The starting design is a nanobody that sits against the strands of bacterial large ribosomal subunit protein bL21. Its CDR3 loop pairs backbone to backbone with one target strand, while CDR1 and CDR2 rest aromatic side chains on the adjoining surface.

Target sequence: MYAVIVSGGKQHRVKEGETLKLEKLEVETGGSVEFDRVLLVANGDDVKVGAPVVEGAKVTAEVVSHGRHDKVNIIKFRRRKHHMKRQGHRQWFTEVKITGIQG

Starting nanobody: EVQLVESGGGLVQPGGSLRLSCAASGFTFSYYNMSWVRQAPGKGLEWVATIFYDGRNAYYVDSVKGRFTISRDNAKKSLYLQMNSLRAEDTAVYYCARIVITYHDYGEPERRIHRGQGTLVTVSS

All structures are model-generated, and their binding effects are predicted rather than measured. Numbering is sequential along each chain, not by an antibody scheme. Each variant makes substitutions in the running best nanobody, initially the starting design.

## Variant 1

Problem: What does Thr102Ile do in CDR3?

Solution: It ranks about the same and is not kept. Isoleucine still touches target Asp36 but loses threonine's hydrogen bond and packing with target Glu34. New contacts from binder Val100 to target Ser32 and Val33 may compensate.

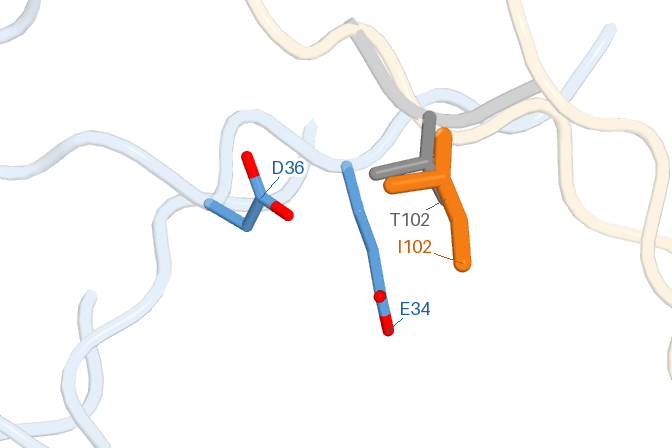
Thr102Ile beside target Glu34 and Asp36, with the old side chain gray, the new one orange and target residues blue. Each close-up shows one of several predicted models, with close polar atoms joined by dashes; the discussion ignores those that don't recur across predictions.

## Variant 2

Problem: How does Asn33Ser, in CDR1, fare?

Solution: It ranks far higher and becomes the running best. Serine keeps the backbone hydrogen bond to target Ser32 and adds side-chain bonds to that residue and the target Gly30 backbone. Binder Tyr53, Tyr59 and Val100 also gain contacts, suggesting that a smaller residue lets the surfaces settle closer.

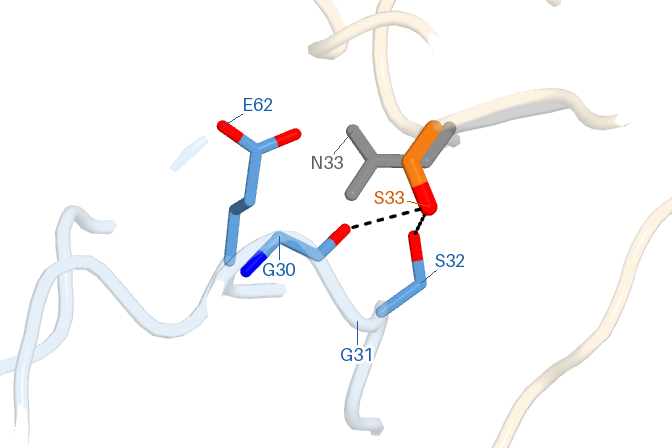
Asn33Ser with target Gly30, Gly31, Ser32 and Glu62.

## Variant 3

Problem: What follows from Val100Pro with Tyr103Leu in CDR3?

Solution: The variant ranks far lower, cannot be placed reliably and is dropped. Valine had rested on target Ser32 and Glu34, and tyrosine on the hydrophobic target residues Leu25, Val27, Val33 and Phe35. Proline may distort the strand pairing, or leucine may underfill that patch.

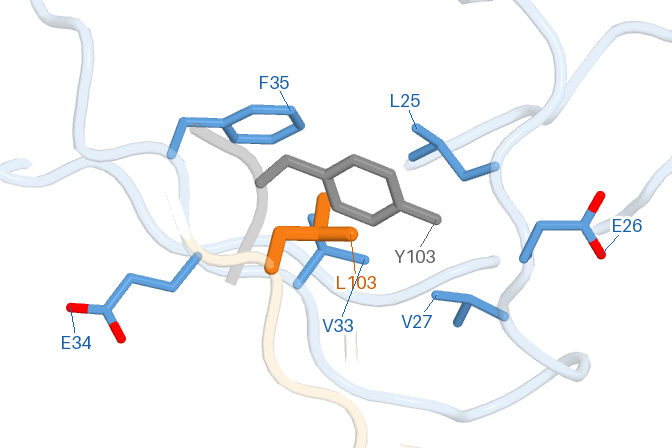
Tyr103Leu with target Leu25, Val27, Val33 and Phe35.

## Variant 4

Problem: Where does the CDR3 pair Ile99Lys and Ile101Val rank?

Solution: It ranks better, and both substitutions carry forward. Binder residue 99 still only grazes target Ser32, while residue 101 keeps its packing on target Val27 and its backbone pairing. Binder Arg111 gains a hydrogen bond to the target Glu26 backbone, but some packing elsewhere disappears, so the contacts give no clear explanation.

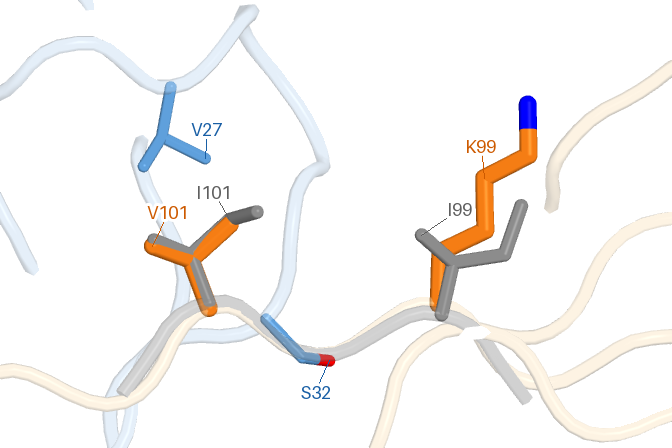
Ile99Lys and Ile101Val with target Val27 and Ser32.

## Variant 5

Problem: How do Tyr32Leu and Ser33His in CDR1 affect the complex?

Solution: They are predicted to destabilize it greatly and are discarded. No dependable binding arrangement emerges. Leucine cannot make tyrosine's hydrogen bond to target Glu34, and histidine may crowd target Gly30 and Ser32; either could be responsible.

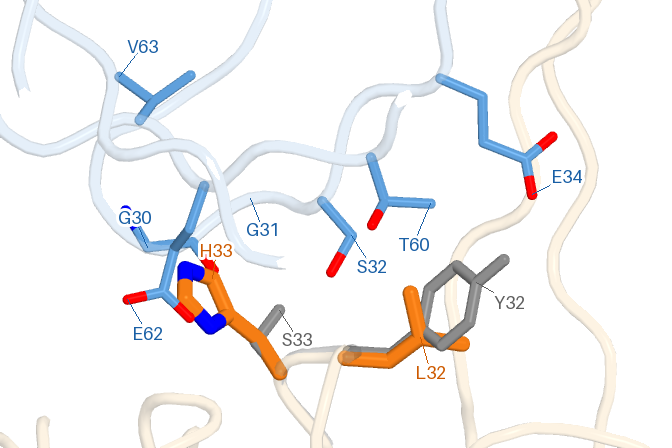
Tyr32Leu and Ser33His laid onto the earlier design's pose, with target Gly30, Ser32, Glu34 and Thr60.

## Variant 6

Problem: What happens with Ser33Gly in CDR1 and Tyr106Glu in CDR3?

Solution: The ranking hardly moves, so the running best stands. Glycine retains only the backbone bond to target Ser32, and glutamate gives up tyrosine's contact with target Gly9. Small size may therefore matter more at binder position 33 than serine's hydroxyl.

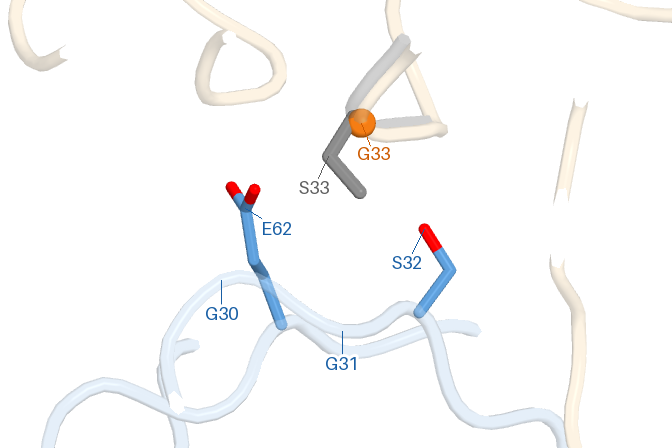
Ser33Gly with target Gly30, Gly31, Ser32 and Glu62.

## Variant 7

Problem: How does Ser33Leu fare alongside Phe52Lys in CDR2?

Solution: The variant is expected to be a weaker binder and is set aside. Leucine meets target Gly30 without serine's side-chain hydrogen bonds. Lysine leaves that glycine and forms a salt bridge with target Glu62, while binder Tyr53 loses its backbone bond to that glutamate. The charge pair apparently cannot cover these losses.

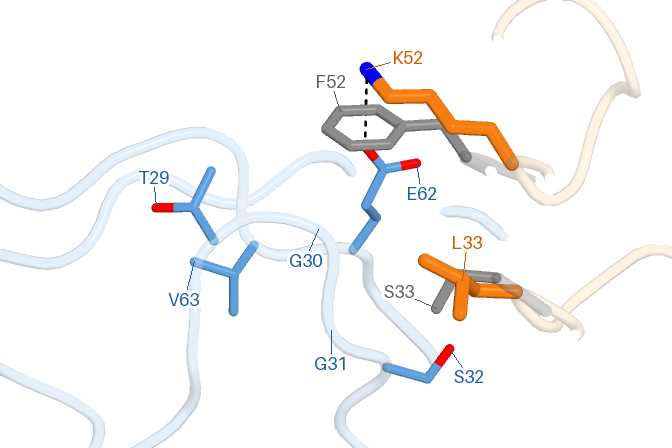
Ser33Leu and Phe52Lys with target Gly30, Ser32 and Glu62.

## Variant 8

Problem: What comes of Tyr31Val in CDR1 plus Tyr103Lys in CDR3?

Solution: The pair ranks worse and is not kept. Valine no longer reaches target Gly100 or Gln102. Lysine loses contact with target Val33 and hydrogen bonds to the backbones of target Glu26 and Asp36. Both rings plausibly provide useful coverage, and a charged side chain is a poor match for a hydrophobic patch.

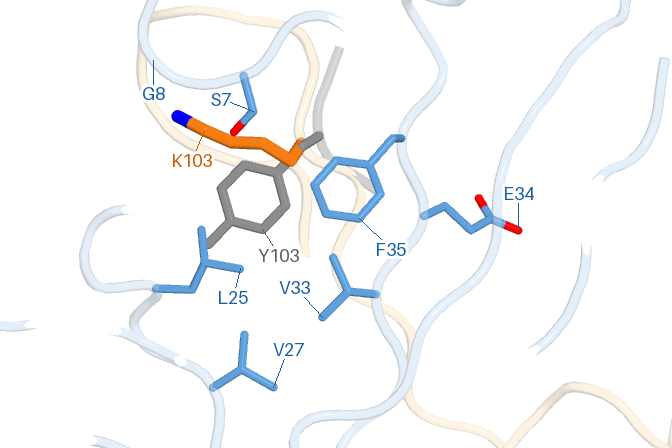
Tyr103Lys with target Leu25, Val33, Glu34 and Phe35.

## Variant 9

Problem: What does Ser33Pro do on its own?

Solution: It is predicted to destabilize the complex, so serine stays. Proline lies against target Gly30, Ser32 and Glu62 but makes none of serine's hydrogen bonds. Unlike glycine, it lacks a backbone NH, so the missing backbone bond to target Ser32 is a likely cause.

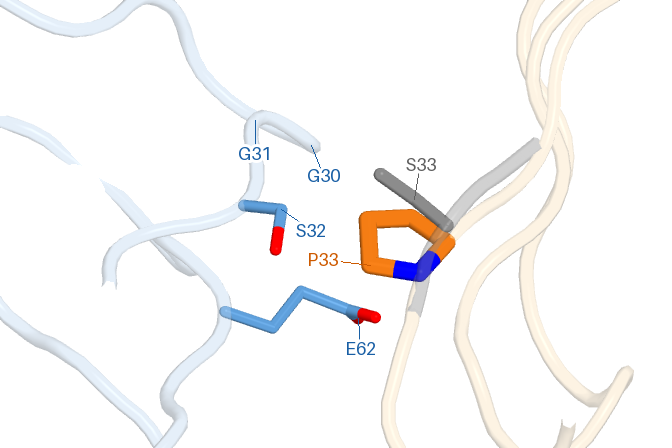
Ser33Pro with target Gly30, Gly31, Ser32 and Glu62.

## Variant 10

Problem: How do Tyr59Lys in CDR2 and Asp105Asn in CDR3 fare together?

Solution: A stronger binder is expected, and this becomes the running best. Lysine replaces tyrosine's packing on target Thr29 with a hydrogen bond to its backbone. Asparagine stays against target Arg37, exchanging a salt bridge for a hydrogen bond. Exposed salt bridges often contribute little, so that exchange may be cheap, but neither substitution can be credited alone.

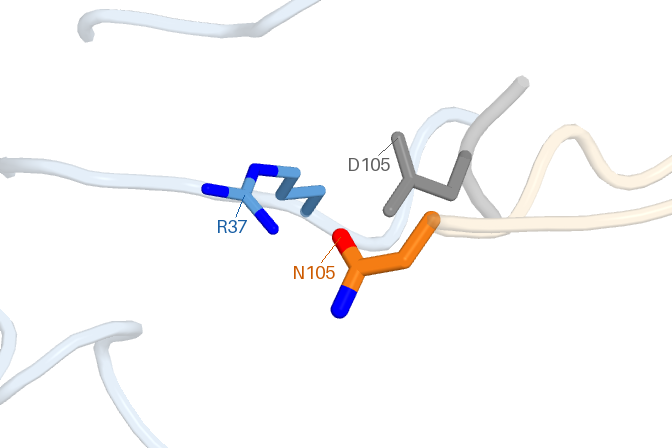
Asp105Asn with target Arg37.

## Variant 11

Problem: Where does Tyr31His with Phe52Asn rank?

Solution: It ranks about level with the running best and is not adopted. Histidine loses target Gln102 but adds a hydrogen bond to the target Thr99 backbone. Asparagine trades phenylalanine's packing on target Gly30 and Glu62 for a hydrogen bond to the glutamate. Polar gains seem to balance lost packing.

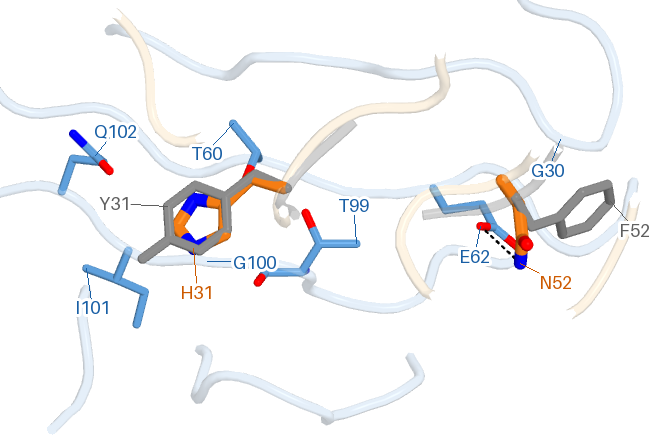
Tyr31His and Phe52Asn with target Gly30, Glu62, Thr99 and Gln102.

## Variant 12

Problem: What is the effect of Tyr32Gln in CDR1 and Tyr53Gln in CDR2?

Solution: The variant ranks far worse and is dropped, with no trustworthy placement on the target. Binder Tyr32 had covered target Ser32, Glu34 and Thr60, and binder Tyr53 target Glu62, Lys97 and Thr99. Flexible glutamines probably cannot replace the broad face of one or both rings.

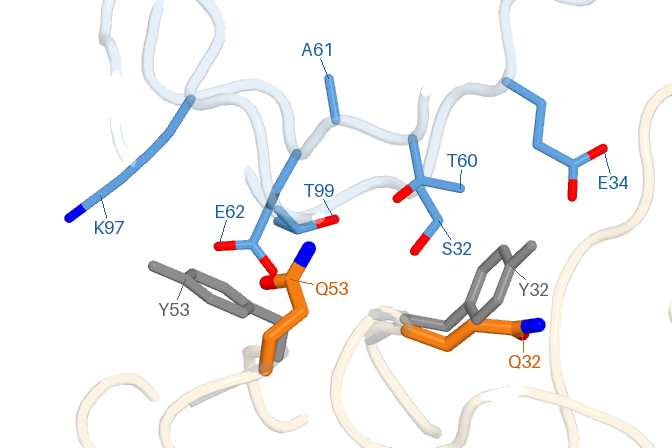
Tyr32Gln and Tyr53Gln laid onto the earlier design's pose, with target Glu34, Thr60, Glu62 and Lys97.

## Variant 13

Problem: How does Phe52Arg in CDR2 combine with Arg111Tyr in CDR3?

Solution: The combination ranks lower and is not kept. Tyrosine preserves the bond to the target Glu26 backbone. The new arginine forms a salt bridge with target Glu62 but leaves target Gly30 and approaches the positive target Lys97. Repulsion may contribute, as may hydrogen bonds lost by binder Ser33 and Tyr53.

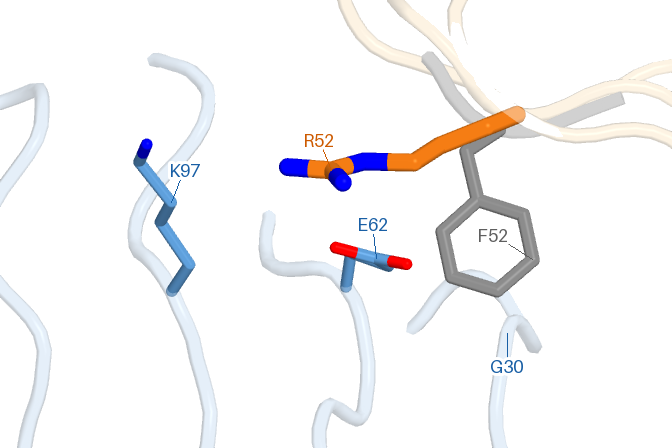
Phe52Arg with target Gly30, Glu62 and Lys97.

## Variant 14

Problem: What happens when Tyr32Ile accompanies Phe52Asp?

Solution: A much weaker binder is expected, so the running best stands. Isoleucine shifts from target Glu34 and Thr60 toward target Gly30 and Glu62, where phenylalanine had rested. Aspartate finds no lasting contact, perhaps because target Glu62 repels it. Binder Ser33 and Lys59 also lose hydrogen bonds.

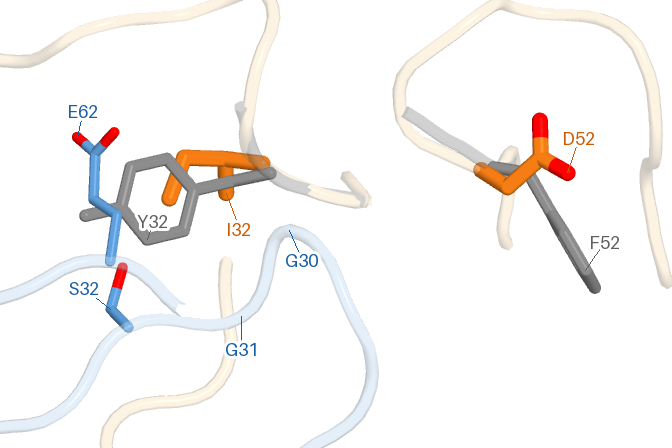
Tyr32Ile and Phe52Asp, with the old binder laid onto the new pose, beside target Gly30, Ser32 and Glu62.

## Variant 15

Problem: How does Val101Leu, in CDR3, compare?

Solution: It ranks worse, and valine stays. Leucine keeps the packing on target Val27 and the backbone pairing with target Ser32 and Glu34, so the contacts do not explain the drop.

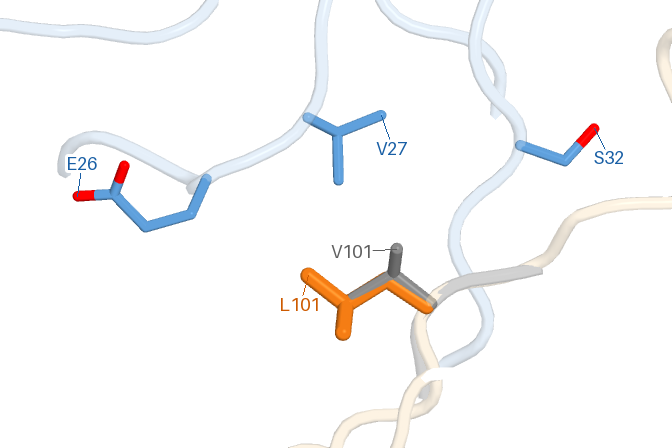
Val101Leu with target Glu26, Val27 and Ser32.

## Variant 16

Problem: What do Phe52Tyr and Val101Trp do together?

Solution: They leave the ranking essentially unchanged and are not adopted. Tyrosine makes the same contacts as phenylalanine, while tryptophan extends beyond target Val27 to target Glu28 and Gly31. Losses elsewhere, including binder Arg111's bond to target Glu26, may cancel the added coverage.

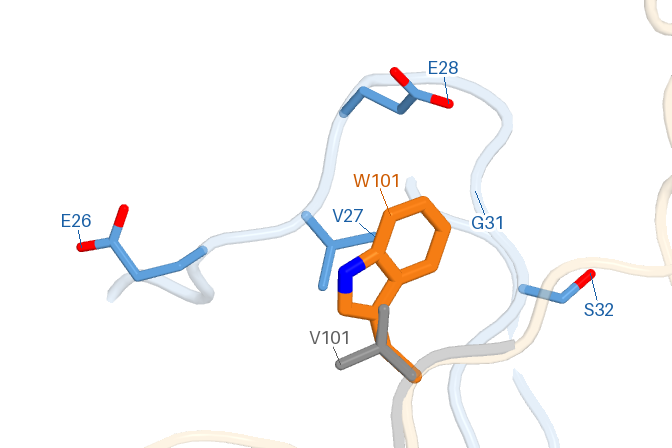
Val101Trp with target Glu26, Val27, Glu28 and Gly31.

## What the predictions favor

The overall best is variant 10, which carries Asn33Ser, Tyr59Lys, Ile99Lys, Ile101Val and Asp105Asn and ranks far higher than the start.

Final nanobody: EVQLVESGGGLVQPGGSLRLSCAASGFTFSYYSMSWVRQAPGKGLEWVATIFYDGRNAKYVDSVKGRFTISRDNAKKSLYLQMNSLRAEDTAVYYCARKVVTYHNYGEPERRIHRGQGTLVTVSS

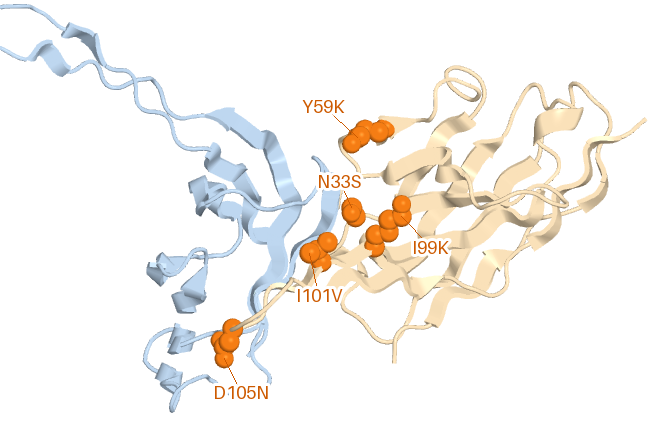
The final complex, with the target pale blue, the binder pale orange and side chains that differ from the start as orange spheres.

The predictions favor a CDR3 whose Val101 and Tyr103 pair with the backbone of target Ser32, Glu34 and Asp36, with the tyrosine ring covering target Leu25, Val33 and Phe35. Binder Tyr32 and Tyr53 supply aromatic surfaces near target Glu34 and Glu62, while polar binder Lys59 and Asn105 hydrogen-bond to target Thr29 and Arg37. Most of these preferences rest on paired substitutions.

The clearest preference is for a small residue with a backbone NH at binder position 33: serine, with glycine apparently tolerated. At binder position 101, valine ranks above leucine, although size alone seems not to be the limit. The predictions disfavor proline or bulk at binder position 33 and, less certainly, charge at 52, proline at 100 and loss of the rings at 32, 53 and 103.